The target is a sulfurtransferase from unclassified Enterobacteriaceae, possibly a single domain of it.

Target sequence: MYNKKSQNFFWNKKLAEKIALKEGIILTLDHWEIIYLLRMLYKKFNTIPNVRMLILSLKKKHGNLKGNSTHIFNLFPKGPIQQASKIAGLPKSNICL

Starting nanobody, numbered sequentially along the chain: QVQLVESGGGLVQAGGSLRLSCAASGYNVDDAPAGWFRQAPGKEREGVAAMTKYRDDTLYADSVKGRFTISRDKGKNTVYLQMDSLKPEDTATYYCAAVVKDPNGFWITHWGQGTQVTVSS

Predicted starting complex, target first:
Amino acid sequence: MYNKKSQNFFWNKKLAEKIALKEGIILTLDHWEIIYLLRMLYKKFNTIPNVRMLILSLKKKHGNLKGNSTHIFNLFPKGPIQQASKIAGLPKSNICL
Amino acid sequence: QVQLVESGGGLVQAGGSLRLSCAASGYNVDDAPAGWFRQAPGKEREGVAAMTKYRDDTLYADSVKGRFTISRDKGKNTVYLQMDSLKPEDTATYYCAAVVKDPNGFWITHWGQGTQVTVSS
């Protein structure tokens, strides 16, 4: 009840931008596409996707130019799932990449 | 071809002010997100202020909020950091950064060489 509600209520665009600034990332529209896609996938499947699922979902939604590992690692250099899920306010994951 | 050149750093007493400039070439400052980062010796580089595509959409680290202001001048193609009420803990090398889309559609972060700010007590 309180932990779940507090986590969902705690996240907003301004908090995401502050987390990104701490991660050394200046958010662009391309970052937001991935952040919102991660939040949507988490809400739908109740799990944080791995890099492969993120790439496939991004290909389907935004095409091959954006749906590739080069694109997502340029945006999130320390690890797309690690950095993007933190910025997206999702629960911590033990998945490294 | 994207180049960022910082200027305006120096030595200033606590409580003083400095204005950092980041002259940009190879792109329009109105078209790209920009920010200021700083690094003190022995510490990781940290974000200080950022500005998104729109002028009113700015962010500040909690440690500088209310004292620092990021802005831009499209006529001079320059991004600024106005630093007021400076403290010794603001001493660092300050870097301008901009995220510019390359011809292949990838966002690339470009960094300036840095300008030193030293705040004495």

All structures here were modeled, and every effect on binding is a prediction, not a measurement.

The first candidate made the edit P33Q in CDR1, where the binder's proline grazed target Ile26 and Leu27. Predicted binding was weaker, and the starting design remained the reference. Gln33 could not be placed with confidence, though a polar amide may be a poor match for these hydrophobic loop residues.

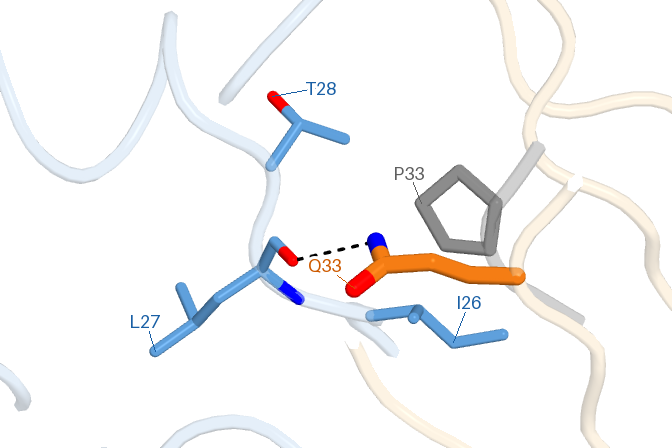
P33Q beside target Ile26, Leu27 and Thr28, with the old side chain gray, the new one orange and target residues blue. In every panel, a dashed line is a polar contact in that particular model; a bond that most other predictions lack is treated as absent in the text.

V99L lengthened a CDR3 side chain that rested against target Ile26 and Thr28. Predicted affinity decreased sharply, and the edit was dropped. No reliable binding pose emerged. Leucine is hydrophobic like valine, so a lack of room against the loop is a plausible explanation.

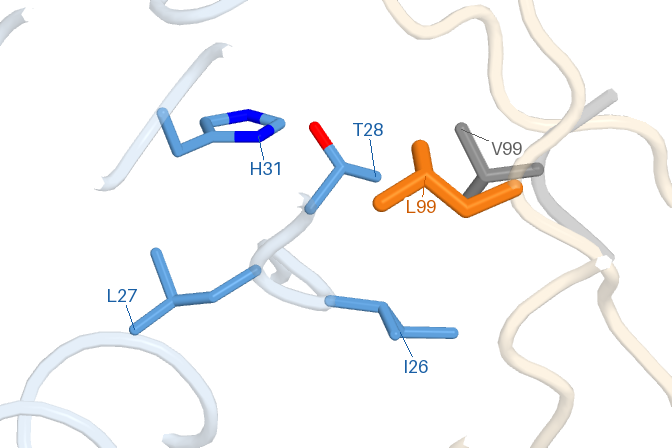
V99L near target Ile26, Leu27, Thr28 and His31, with the variant laid onto the earlier design's pose.

Y54D and F106L came together. The binder's Tyr54, in CDR2, had no lasting target contact, while Phe106, in CDR3, lay against target His71. Predicted binding was about the same, so neither was kept. Asp54 also stayed clear of the target, and Leu106 met Leu65 and Lys66 instead, perhaps trading one nonpolar contact for another of similar value.

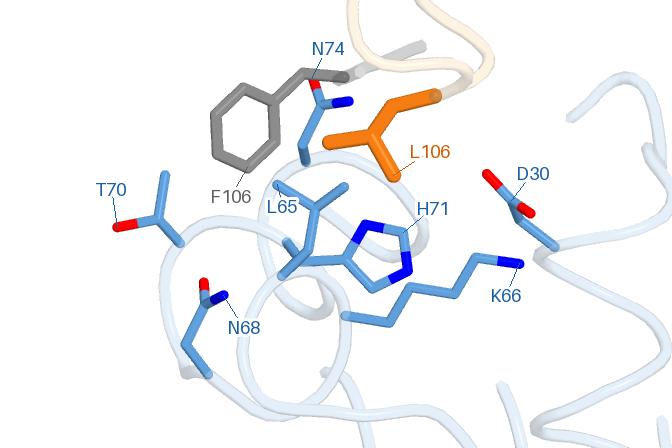
F106L with nearby target residues, including Leu65, Lys66 and His71.

The next candidate combined D57E, at a CDR2 aspartate with no consistent partner, and F106Y, at the ring touching target His71. Predicted affinity hardly moved, and the reference stood. Tyr106 kept His71 and added Thr70, while Glu57 came near the like-charged target Glu17. These effects may have been small or may have canceled.

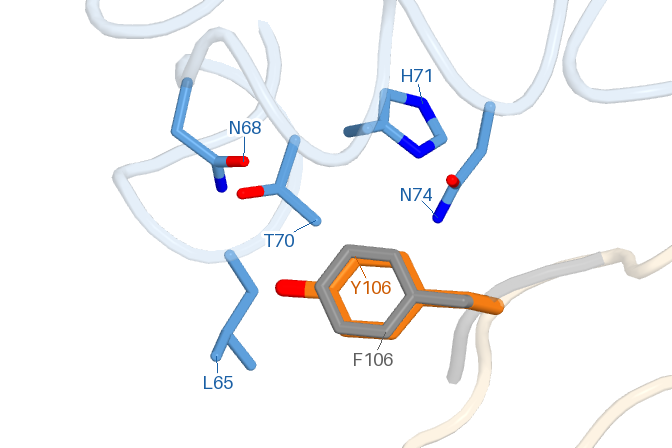
F106Y with target Leu65, Asn68, Thr70, His71 and Asn74.

T58Q altered a CDR2 residue that formed a backbone hydrogen bond with target Lys14. The edit was predicted to leave the complex about as stable and was not retained. Gln58 had no persistent contact, while the binder's Pro33 settled against Ile26. The hydrogen bond therefore seemed dispensable, or easily compensated.

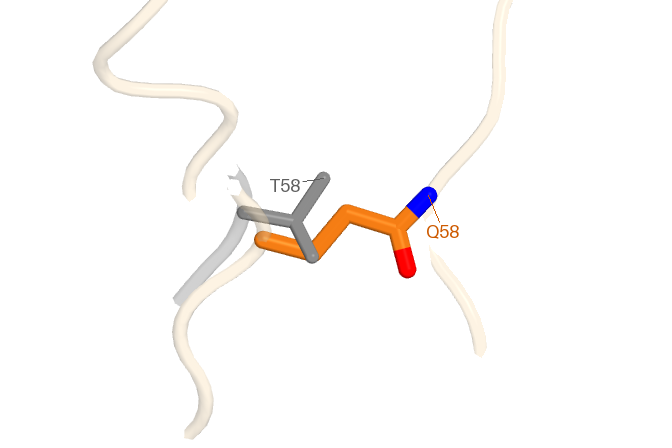
T58Q, with no target residue close enough to be drawn.

P33I replaced the proline at the edge of target Ile26 and Leu27. Predicted binding was much weaker, so proline stayed. The model found no dependable pose. Hydrophobicity alone was evidently insufficient, and isoleucine's branch next to the backbone may have been hard to accommodate.

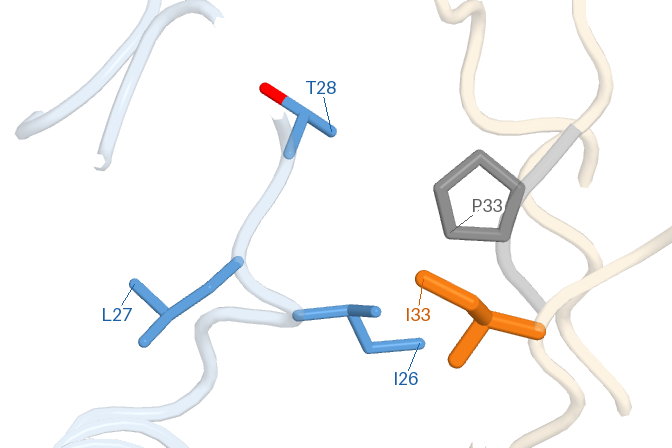
P33I beside target Ile26, Leu27 and Thr28.

A50Y and L59P both fell in CDR2, where Ala50 brushed target Leu21 and Leu59 leaned on Lys14 and Glu17. The pair was predicted to destabilize the complex greatly and was discarded. The pose became uncertain. Tyrosine could have crowded the target helix, or proline could have distorted the binder's backbone, but the two cannot be separated.

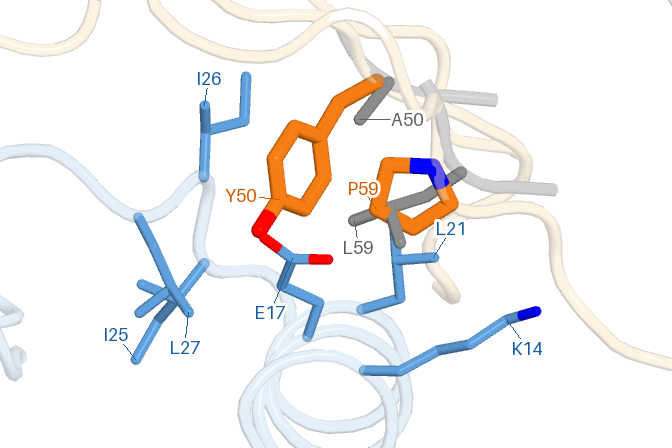
A50Y and L59P with target Lys14, Glu17, Leu21, Ile25, Ile26 and Leu27.

In CDR3, A97Y enlarged a residue lightly touching target Ile26, and W107Y replaced the tryptophan lying against Thr28. Predicted affinity decreased, leaving the reference unchanged. Without a trustworthy pose, crowding at position 97 and reduced ring surface at 107 both remained possible causes.

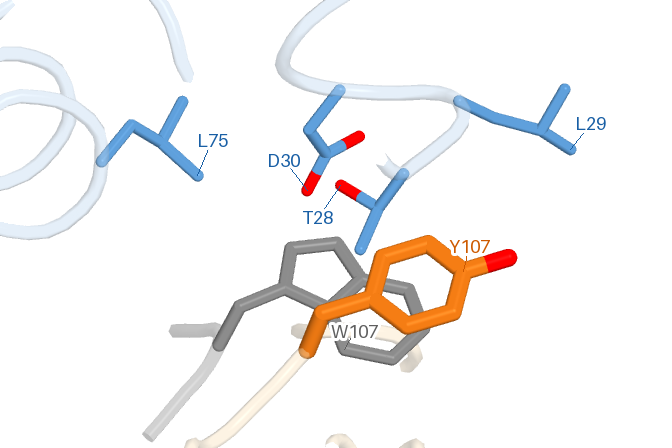
W107Y with target Thr28, Leu29, Asp30 and Leu75.

F106T exchanged the ring against target His71 for a small polar side chain. Predicted binding was essentially unchanged, and the edit was not adopted. Thr106 only skimmed Asn74, which suggested that the His71 contact contributed little in this design.

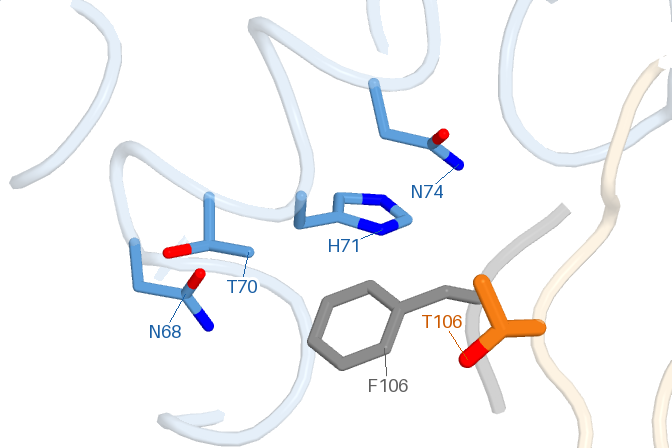
F106T with target Asn68, Thr70, His71 and Asn74.

P33M was paired with F106L, replacing the proline that grazed target Ile26 and Leu27 and the phenylalanine on His71. Predicted binding was stronger, and this candidate became the reference. Met33 nestled against Ile26 and Thr28, and Leu106 against Leu65 and Lys66. Elsewhere, the binder's Leu59 reached Leu21, and Trp107 gained a backbone hydrogen bond with target Asp30.

Methionine is both nonpolar and unbranched, so it may have fitted the loop in a way that glutamine and isoleucine could not. F106L had made little difference alongside Y54D, which hinted at a role for Met33, but P33M was never tested alone.

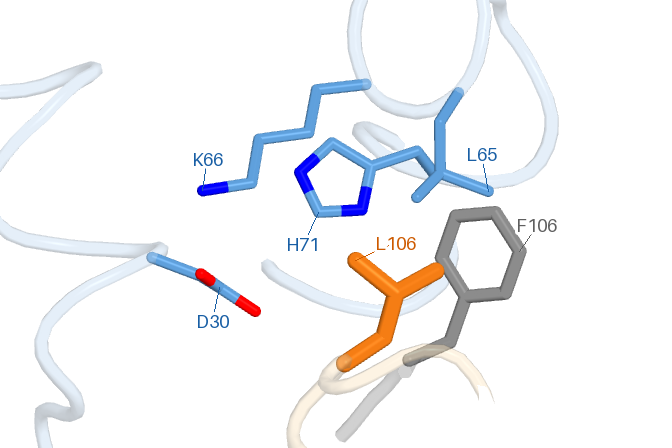
F106L with target Asp30, Leu65, Lys66 and His71, with the old binder laid onto the new pose.

N104R changed a CDR3 asparagine that touched target Leu65. It was predicted to stabilize the complex and joined the reference. Arg104 touched the same leucine and formed no salt bridge. Its longer aliphatic stem might cover that side chain better, but the contacts did not clearly explain the gain.

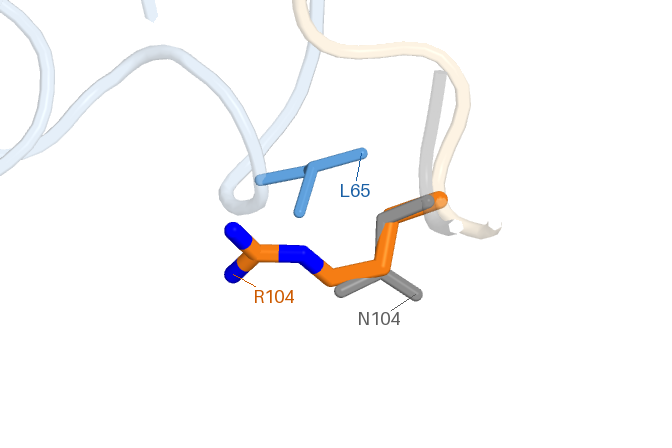
N104R beside target Leu65.

D30S and V99A followed. The binder's own Asp30, in CDR1, had no regular target contact, whereas Val99 pressed against target Ile26 and Thr28. Predicted affinity increased substantially, and both edits entered the reference. Ser30 remained out of contact, Ala99 touched the loop only lightly, and the binder's Lys65 no longer sat near the like-charged target Lys18.

Given the result with leucine, a smaller residue at 99 may have let the binder seat more comfortably. Removing the charge at position 30 could also have mattered, as neither edit was isolated.

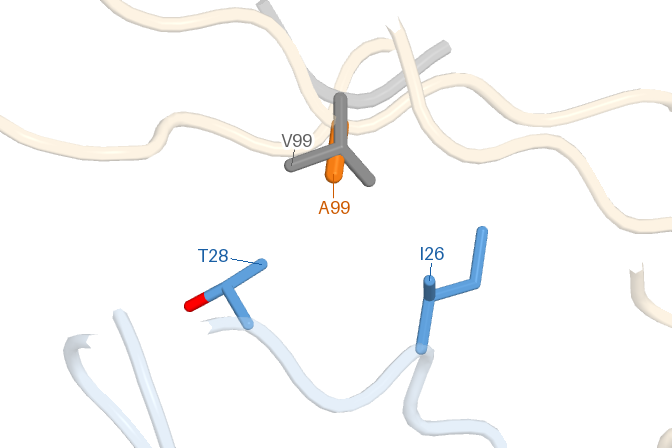
V99A beside target Ile26 and Thr28.

L59E came with A98W. The binder's Leu59 now lay along target Glu17, Lys18 and Leu21, and Ala98, in CDR3, just reached Ile26. Predicted binding stayed about level, so the reference held. Glu59 kept those helix contacts and formed salt bridges with Lys14 and Lys18, Thr58 regained its hydrogen bond to Lys14, and Trp98 found no stable partner. Offsetting costs were plausible: the binder's Asp57 and Lys65 approached the like-charged Glu17 and Lys18, respectively, and Arg104 left target Leu65.

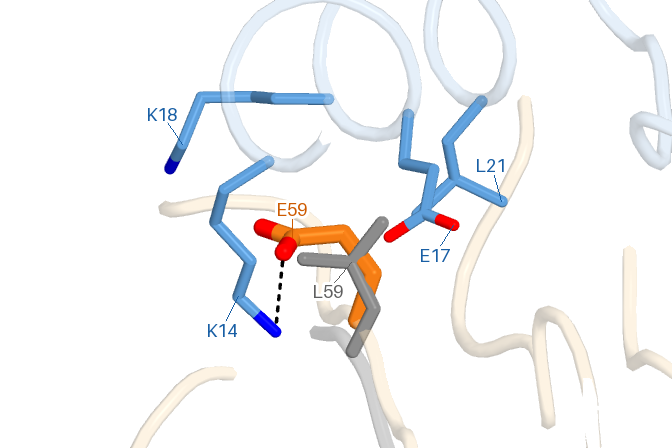
L59E with target Lys14, Glu17, Lys18 and Leu21.

L106M replaced the leucine resting on target Leu65 and Lys66. Predicted affinity decreased, and leucine was retained. Met106 kept both partners and added His71, but Arg104 lost its hold on Leu65. Although position 106 had been tolerant in the starting design, it may now have affected how its neighbor sat.

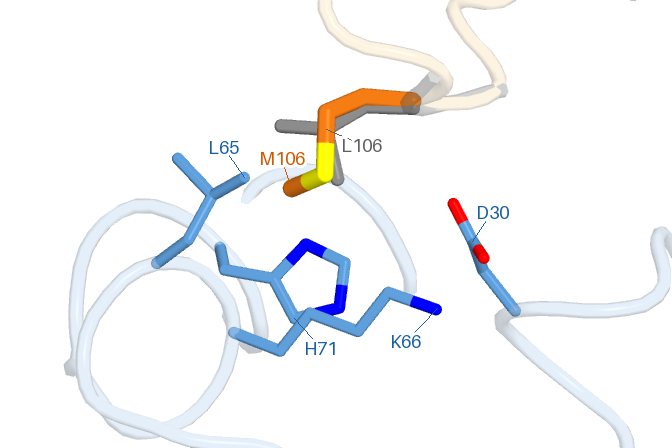
L106M with target Asp30, Leu65, Lys66 and His71.

T58Y and L106K altered the threonine now only grazing target Lys14 and the leucine on Leu65 and Lys66. Together they were predicted to destabilize the complex, and neither was carried forward. Tyr58 made no sustained contact, while Lys106 touched Leu65 and His71 but not Lys66. A positive charge may have been unwelcome near that target lysine, though T58Y could share the responsibility.

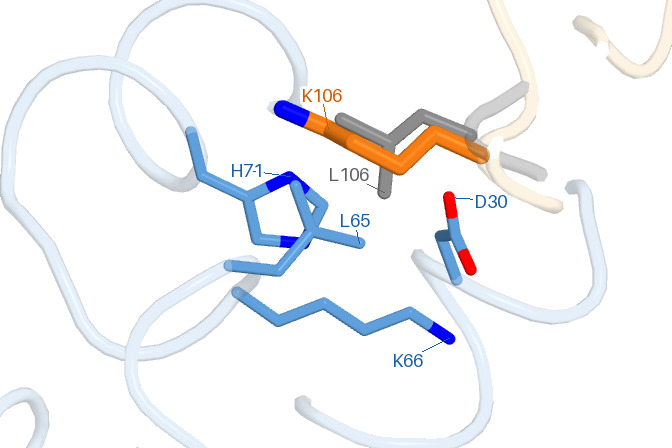
L106K with target Asp30, Leu65, Lys66 and His71.

Another candidate joined L59E with W107S. Leu59 lay along target Glu17, Lys18 and Leu21, while Trp107 covered target Thr28 and Asp30 and made a backbone hydrogen bond with the latter. Predicted binding was weaker, and both edits were set aside. Ser107 kept Thr28 and the hydrogen bond but no longer lay against Asp30. Glu59 again bridged Lys14 and Lys18, but lost Leu21 and sat near the like-charged Glu17, and the unfavorable pairings of the binder's Asp57 and Lys65 returned. Losing the indole surface may have hurt, although Glu59 was also placed differently than before.

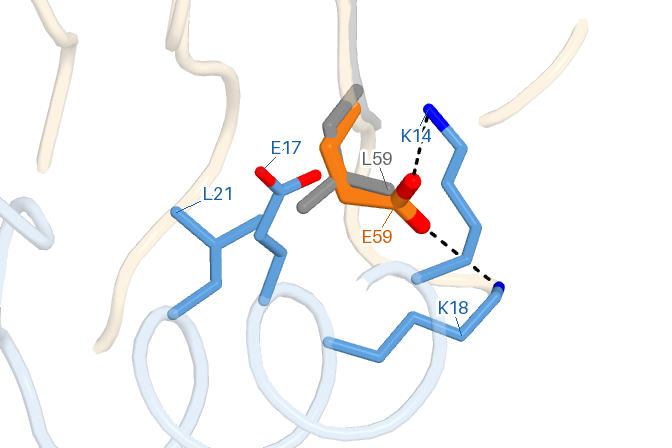
L59E with target Lys14, Glu17, Lys18 and Leu21.

The best design carried D30S, P33M, V99A, N104R and F106L. Its interface was modeled with confidence, and its predicted binding was much stronger than that of the start.

Final sequence: QVQLVESGGGLVQAGGSLRLSCAASGYNVSDAMAGWFRQAPGKEREGVAAMTKYRDDTLYADSVKGRFTISRDKGKNTVYLQMDSLKPEDTATYYCAAAVKDPRGLWITHWGQGTQVTVSS

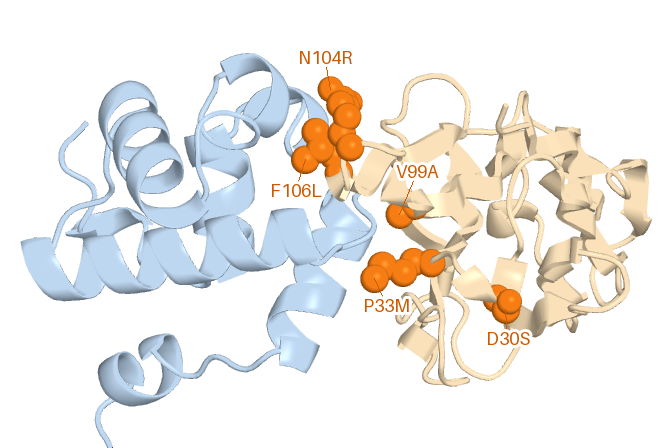
The final complex, with the target pale blue, the binder pale orange and side chains that differ from the start as orange spheres.

The predictions favor nonpolar coverage of the target's Gly24–Thr28 loop without crowding. In the best design, the binder's Met33 and framework Phe37 supplied that coverage beside a small Ala99, while Trp107 lay over target Thr28 and Asp30. Glutamine or isoleucine at 33 and leucine at 99 are best avoided. Tyrosines at 50 and 97 also deserve caution, though each was tried only in a pair.

Along the target's Lys14–Leu21 helix, the models favor keeping the binder's hydrophobic Leu59, with Asp57 and Asp62 forming salt bridges to Lys14 and Lys18. Glutamate at 59 added salt bridges, but both candidates carrying it also brought like charges together and showed no predicted gain. The binder's framework contributed further, through a backbone hydrogen bond from Gly47 to target Leu21 and a salt bridge from Glu44 to target Lys78.

At the target's Leu65–Lys66 loop, the predictions favor arginine at binder position 104 and leucine at 106. Methionine at 106 is disfavored and lysine is suspect, and reaching target His71 from that position offered no evident advantage.